Mutating a minibinder against corrinoid adenosyltransferase

The starting design is a 65-residue minibinder: MRRFLYEVGYIKVYADIEKKGDKIYVVIVKDSFGYKTTSKFEFDADVELKEIIEYARLWAIIYYL

Its target is a corrinoid adenosyltransferase from Bacteroidales: MRIYTRKGDSGTTGIHGGMRVPKTDIRIETNGTLDELNSIIGIVRSFLDDAEKDNILREIQVNLMTAMSIVATPSESREINPRKLPYDAVEALEMKLDAITEKGCMEQDFVLPGGCRAAAFLHQARTVCRRAERQLWRLNEQDKVEGDVMRYVNRLSDLFFAMAREVNCDEGIDNERWKRFGKAGLFEE

Predicted starting complex, target first:
Amino acid sequence: MRIYTRKGDSGTTGIHGGMRVPKTDIRIETNGTLDELNSIIGIVRSFLDDAEKDNILREIQVNLMTAMSIVATPSESREINPRKLPYDAVEALEMKLDAITEKGCMEQDFVLPGGCRAAAFLHQARTVCRRAERQLWRLNEQDKVEGDVMRYVNRLSDLFFAMAREVNCDEGIDNERWKRFGKAGLFEE
Amino acid sequence: MRRFLYEVGYIKVYADIEKKGDKIYVVIVKDSFGYKTTSKFEFDADVELKEIIEYARLWAIIYYL
């Protein structure tokens, strides 16, 4: 009995199939991460009483469902998938980001991720969003990903950064600053 | 002045540093194919450039990359 094959080593993974199919897995992994992100957004919404923020996050969840459909479609089959992100999807994120910035709740300090429960989970959403972005670029190396999806996920992580600070600000909760850099004036509240 | 900090795949990170009066103003920029995120800081003028660069590099590692 042979325990190996010729040319098929890259295509046959009998002993370690699941661990040796990273190329076919990157599309699955990317969608899994987008799905995880969407689930975390659902958690955030369950802790919010703010209808405006809830509506924005709901729209993001809908757009992430669309993004997952697009990502699941190989580029060669793209024309038969009728789903598209709204043409203004990135602009909608940028408008909210600008509104948070104008509100003056944006601390530009190193903080421990946390605060109220919504803020803590928005920090988790931020980090998972960045993981999804890296996975999207890995997928893009094998099979071109729609530029709109790439731009949306990139801007979305910036929004979660800002919203985590906004919800703490709205609740009157101070962020816990990480005071690792020497001069007190640089990092003191 | 502009200090290049990182280039990782499609992401470039740099810091624009300007001393004005008794303050040093720093803008850290993440540039992903022209889509930019910026973070703005100010430091007292007596803060050494090397400390500012270490601050900017850590900011990029934690929040941009």
């Amino acid at each position: 009995m042979r325990i190996y094959t010729r040319k098929g080593d890259s295509g046959t993974t009998g002993i370690h199939g699941g661990m040796r199919v990273p190329k076919t897995d990157i599309r699955i992994e990317t969608n899994g991460t987008l799905d995880e992100l969407n689930s975390i957004i659902g958690i955030v919404r369950s802790f919010l009483d703010d209808a405006e923020k809830d509506n924005i996050l709901r729209e993001i969840q809908v757009n992430l469902m669309t993004a997952m459909s697009i990502v699941a479609t190989p580029s060669e089959s793209r024309e038969i998938n009728p789903r598209k992100l709204p043409y203004d999807a990135v602009e909608a994120l940028e408008m909210k980001l600008d509104a948070i910035t104008e509100k003056g709740c944006m601390e530009q300090d190193f903080v421990l991720p946390g605060g109220c429960r919504a803020a803590a989970f928005l920090h988790q959403a931020r980090t998972v969003c960045r993981r999804a972005e890296r996975q999207l670029w890995r997928l893009n190396e094998q099979d071109k990903v729609e530029g709109d999806v790439m731009r949306y996920v990139n801007r979305l992580s910036d929004l979660f950064f800002a919203m985590a600070r906004e919800v703490n600000c709205d609740e009157g909760i101070d962020n816990e600053r990480w005071k690792r850099f020497g001069k007190a004036g640089l990092f003191e509240e | 002045m502009r200090r290049f900090l990182y280039e990782v795949g499609y992401i470039k990170v740099y810091a624009d540093i300007e001393k004005k009066g008794d303050k040093i103003y720093v803008v850290i920029v993440k540039d992903s194919f022209g889509y930019k995120t910026t973070s703005k800081f100010e430091f007292d003028a007596d803060v050494e450039l090397k400390e500012i660069i270490e601050y900017a590099r850590l900011w990029a590692i934690i929040y941009y990359l």

The binder's helix gathers Y55, L58, W59, I62 and Y63 around target F110. Its strands and loops cover a more polar surface, where K30 forms a salt bridge with target E133, T37 hydrogen-bonds to target R155 and D158, and Y10 and F33 rest against target W137. All structures and binding effects here are computed, not measured, and may be mistaken.

Q: If I introduce Y10F, K30Q and L58M, does binding go down?

A: Yes, predicted binding drops. The candidate has no reliable placement, so contacts cannot explain why. Glutamine lacks the charge that pairs with target E133, while methionine reshapes a side chain lying against target F110, W178 and F181. The starting design remains the parent sequence.

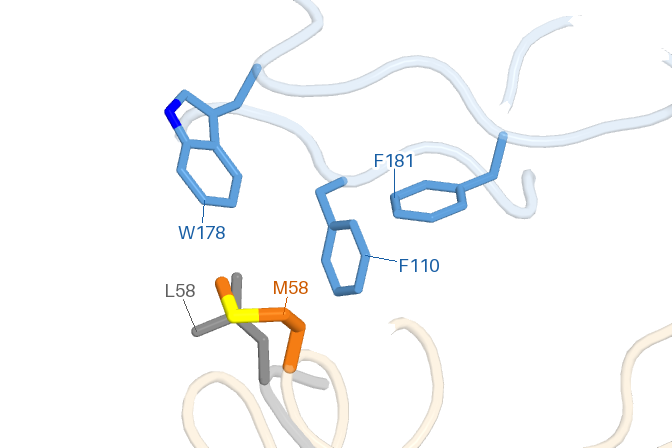
L58M beside target F110, W178 and F181, with the old side chain gray, the new one orange and target residues blue. Dashes in these pictures mark polar contacts in a single prediction; only those that persist from model to model count as bonds in the text.

Q: Do T37I, Y55M, I61D and I62F raise, lower or preserve binding?

A: They raise predicted binding. The binder shifts, and F62 reaches target W178 as well as F110, suggesting that a ring suits this aromatic patch. M55 keeps target F110 and F181, I37 gives up hydrogen bonds but stays against target D158, and the D61 backbone bonds to target R130. Binder K30 switches its salt bridge to target D158. No mutation can be credited alone, and all four enter the parent sequence.

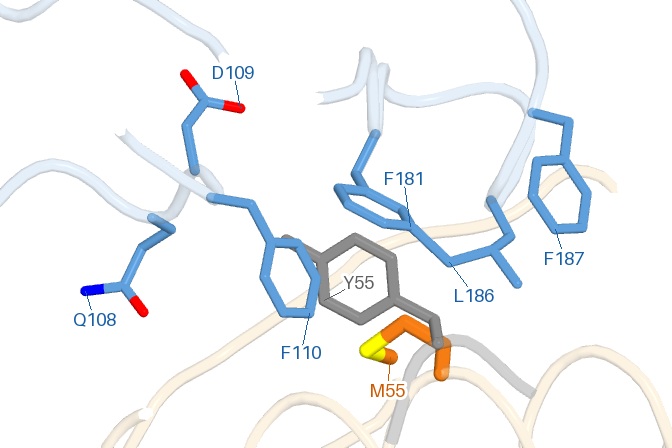
Y55M with target F110, F181, L186 and F187.

Q: What happens to binding when the binder carries D61E and Y63D?

A: It is predicted to deteriorate. Y63 lies against target F110 and F161 and hydrogen-bonds to the target's V111 backbone. Aspartate trades these for a salt bridge with target R130 and sits near the like charge of target D158, probably a poor exchange. E61 also loses the backbone bond to target R130.

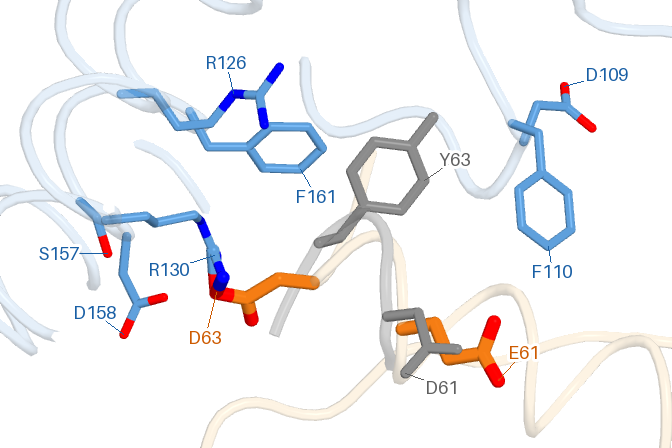
Y63D and D61E with target F110, R130, D158 and F161.

Q: If I11M, K30Y, S32K and Y35Q were made, would binding suffer?

A: Yes, modelled binding suffers badly, and no dependable pose emerges. In the parent sequence, K30 pairs with target D158, S32 hydrogen-bonds to target N154 and R155, and Y35 bonds to target D98. Disturbing this polar network is a plausible cause.

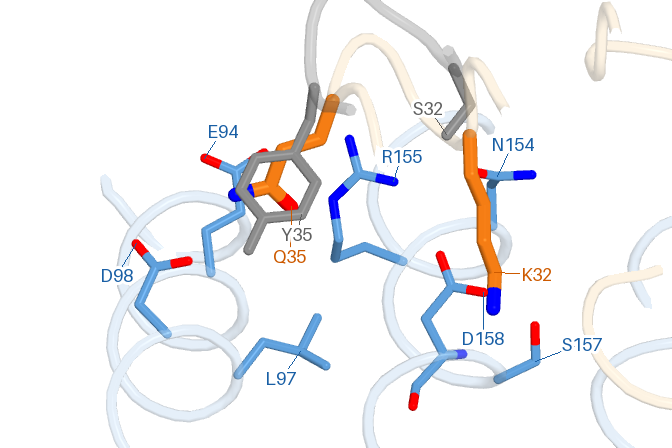
Y35Q and S32K laid onto the parent's pose, with target E94, D98, N154 and R155.

Q: How do F4P, Y35S and V47E change binding?

A: They sharply erode predicted binding, leaving the binder's position uncertain. Serine is probably too short to replace Y35 against target E94, L97 and R155. Binder F4 makes no lasting target contact, but proline could distort its strand.

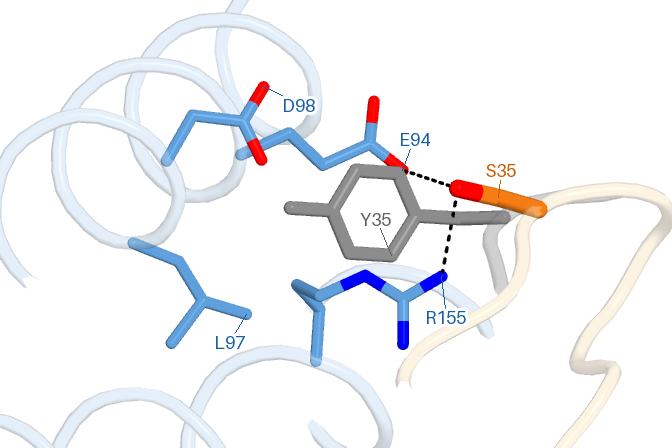
Y35S with target E94, L97, D98 and R155.

Q: Do F33H, E42A and F62H impair binding?

A: Yes, computed binding is severely impaired. With no trustworthy pose, the cause is open. Histidine is smaller and more polar than phenylalanine, so it may be a poor substitute for F62 against target F110 and W178, or for F33 against target M150, R151 and N154.

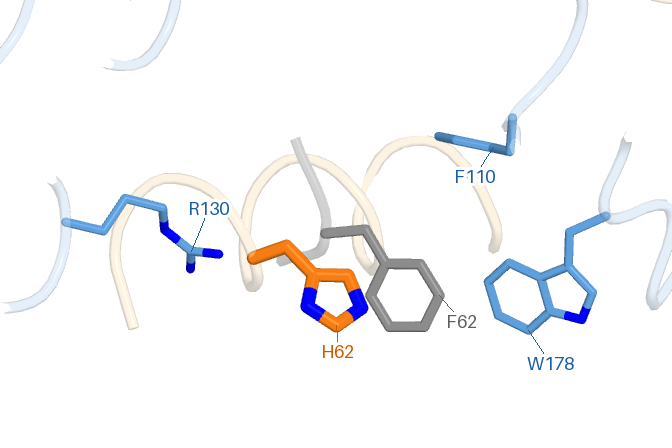
F62H with target F110, R130 and W178.

Q: If I introduce F33E, T38R and E42V, does binding go down?

A: No, predicted binding goes up. E33 replaces the ring's packing with a salt bridge to target R151, while R38 and V42 only graze the target. Binder Y10 gains contacts with target M150 and R151, and K30 bonds to target N154, although S32 loses its hydrogen bonds. The charge pairing may help, but it is not tested alone. This candidate becomes the parent sequence.

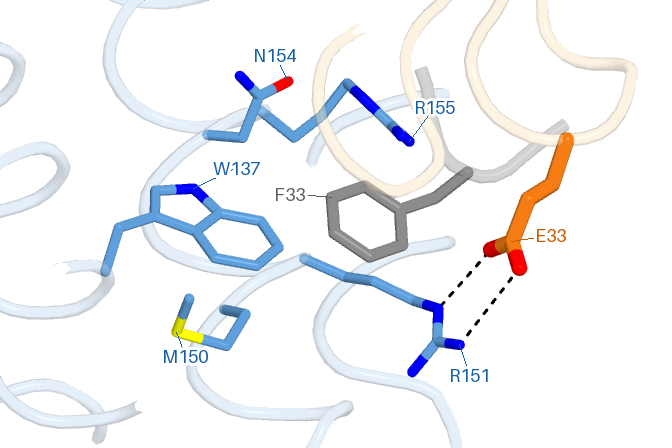
F33E with target W137, M150, R151 and N154.

Q: Do S32G and S39F raise, lower or preserve binding?

A: They lower predicted binding greatly, and the binder cannot be placed reliably. S39 hydrogen-bonds to target Q108, whereas phenylalanine has no hydroxyl and may crowd that spot. Glycine could also loosen the binder strand at position 32.

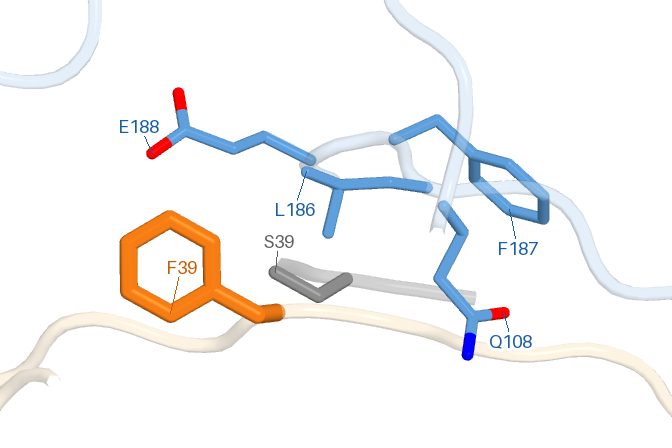
S39F with target Q108, L186, F187 and E188.

Q: What happens to binding when the binder carries Y10L, F41L and E54D?

A: It is expected to deteriorate steeply, with no clear bound arrangement. In the parent sequence, Y10 lies against target W137 and R151, and F41 against target Q108 and L186. Leucine is hydrophobic too, but may not replace those broad, flat rings.

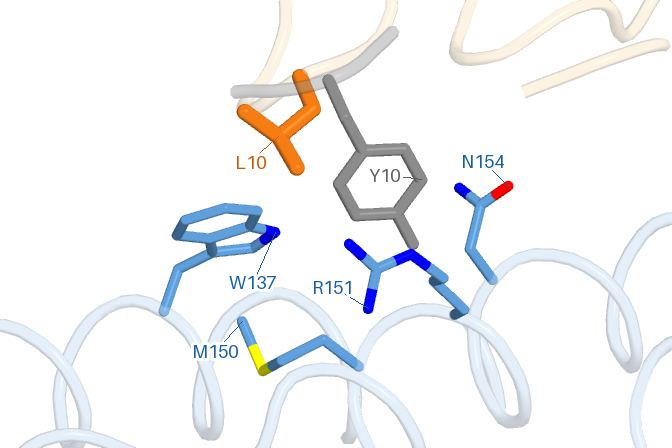
Y10L laid onto the parent's pose, with target W137, M150, R151 and N154.

Q: If F4L and W59Y were made, would binding suffer?

A: No, modelled binding improves. The smaller Y59 keeps target F110 but releases target Q108 and D109. Binder F41 now reaches target D109 and E54 meets target F181, so the smaller ring may let its neighbors settle. Position 4 stays off the interface, though an effect through the fold is possible. Both mutations join the parent sequence.

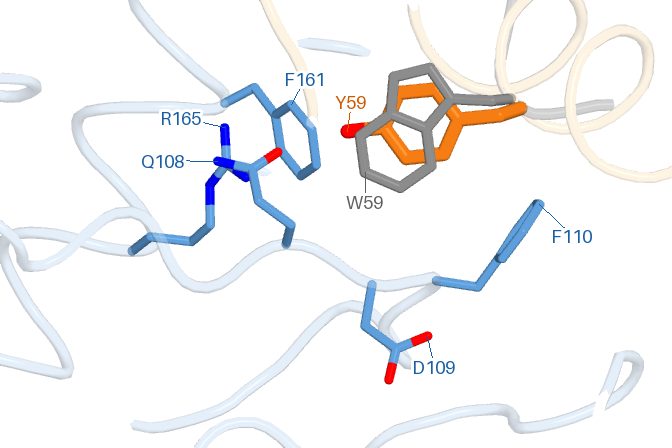
W59Y with target Q108, D109, F110 and F161.

Q: How do Y10N, K30N and I37Q change binding?

A: They erode predicted binding heavily, and no convincing pose remains. The candidate removes the ring beside target W137, the positive charge paired with target D158, and a nonpolar side chain resting on that same aspartate. Any of these losses could matter.

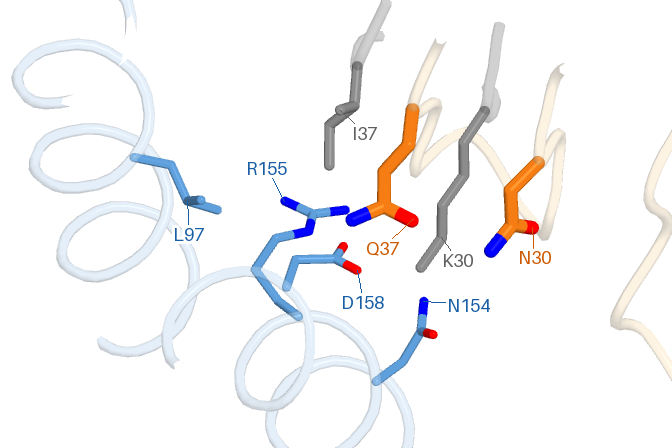
K30N and I37Q with target L97, N154, R155 and D158.

Q: Do E33M, E51D and L58F impair binding?

A: Yes, computed binding is greatly impaired. M33 loses the salt bridge to target R151 and finds no stable replacement. F58 meets target F110, W178 and F181 just as leucine does, and position 51 still only brushes target F181. The lost charge pair is the most visible explanation, though extra bulk at 58 may contribute.

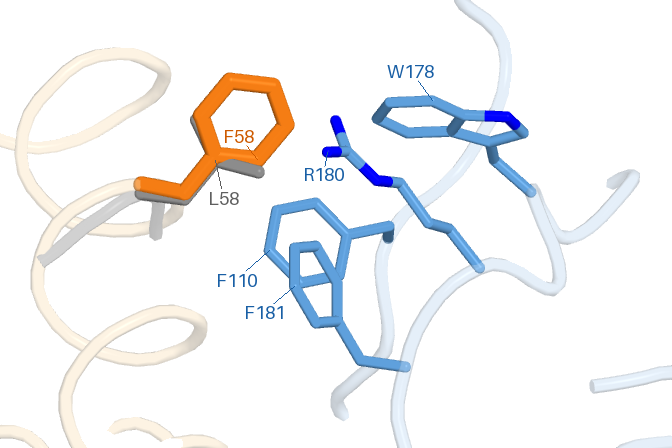
L58F with target F110, W178, R180 and F181.

Q: If I introduce E54Q and F62P, does binding go down?

A: Yes, predicted binding drops sharply. P62 loses the packing against target F110 and W178 and the backbone bond to target R130, while Q54 only skims target F181. The binder shifts, gaining some contacts through V8 and Y10, but L58 and Y63 both leave target F110. Proline lacks a backbone amide hydrogen and probably disrupts the helix.

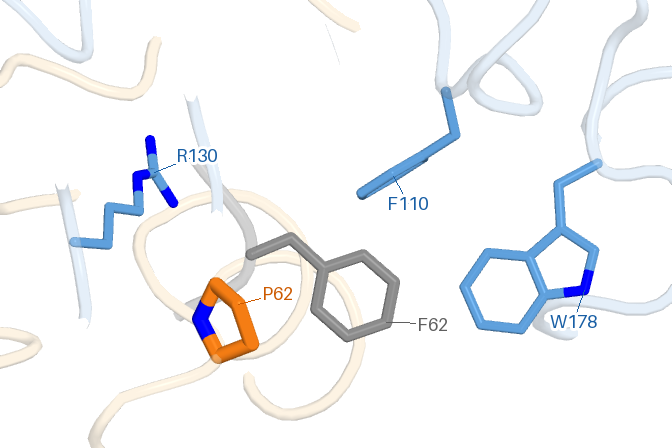
F62P with target F110, R130 and W178.

Q: Do K12E, V27I and I28V raise, lower or preserve binding?

A: They raise predicted binding. None of these strand positions holds a target contact before or after, and binder F41 loses its contact with target D109, so the interface does not explain the gain. All three enter the parent sequence.

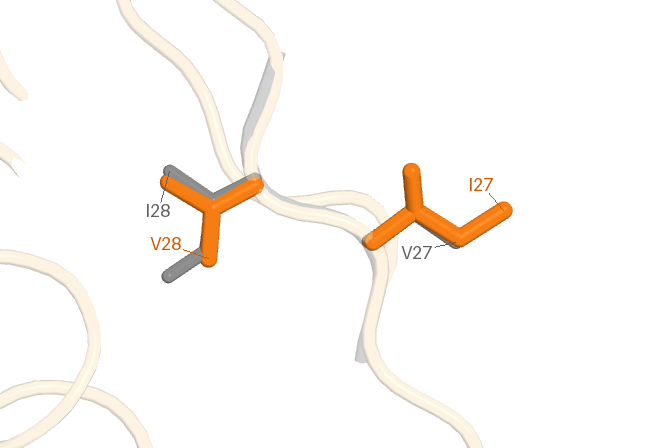
V27I and I28V, with no target residue near enough to be drawn.

Q: What happens to binding when the binder carries I37T, V42E and M55S?

A: It is predicted to deteriorate severely, leaving the pose unresolved. Positions 37 and 42 return to their starting residues, removing the isoleucine that lies against target L97 and D158. Serine at 55 is probably too small and polar to cover target F110 and F181, as both methionine and tyrosine can.

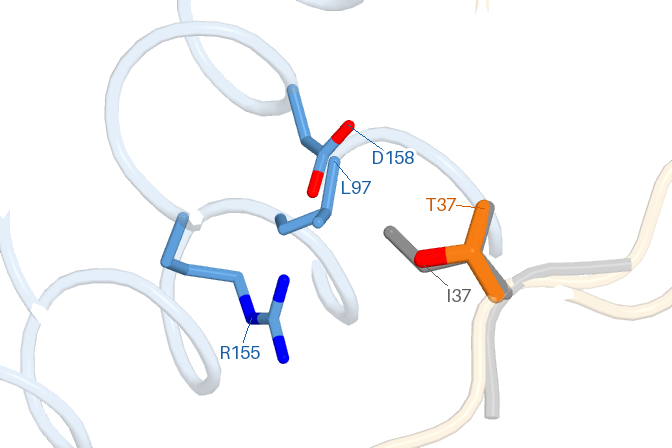
I37T laid onto the parent's pose, with target L97, R155 and D158.

Q: If S32R, E51D and F62V were made, would binding suffer?

A: Yes, modelled binding suffers greatly, with no credible placement to inspect. Arginine would bring positive charge to where S32 hydrogen-bonds to target R155, and valine probably cannot span target F110 and W178 as F62 does. Both explanations are inferences.

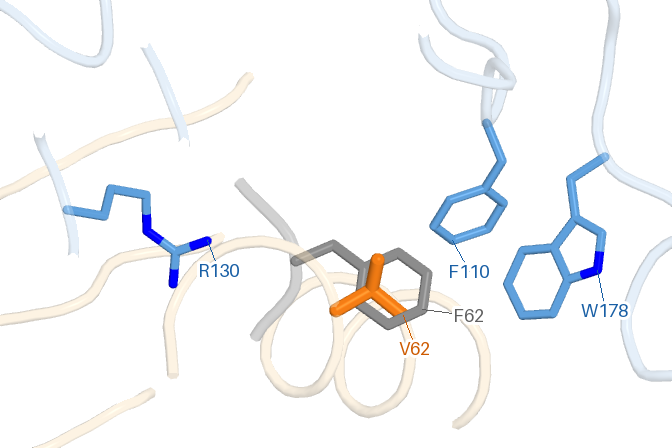
F62V with target F110, R130 and W178.

The best design overall is the parent sequence carrying F4L, K12E, V27I, I28V, F33E, T37I, T38R, E42V, Y55M, W59Y, I61D and I62F. It is predicted to bind far better than the start, with a confidently modelled interface.

Its sequence is: MRRLLYEVGYIEVYADIEKKGDKIYVIVVKDSEGYKIRSKFVFDADVELKEIIEMARLYADFYYL

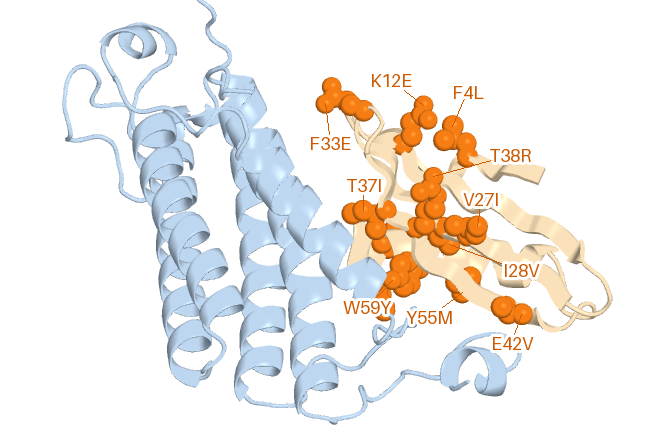
The final complex, with the target pale blue, the binder pale orange and side chains that differ from the start as orange spheres.

Against this target, the predictions favor an intact helix with hydrophobic side chains around target F110. Binder M55 and L58 also cover target F181, Y59 supplies a moderate-sized ring, F62 extends to target W178, and Y63 combines packing with a hydrogen bond to the target's V111 backbone.

On the polar surface they favor matched charges, with binder K30 facing target D158 and E33 facing target R151, and a small hydrogen-bonding S32 beside target R155. Binder rings at 10, 35 and 41 and isoleucine at 37 provide the surrounding packing.

They disfavor proline in the helix or strands, small or polar replacements around target F110, bulky positive residues at binder position 32, a large ring at 39, and loss of either charge pair. Because every candidate combines mutations, each of these preferences remains an inference.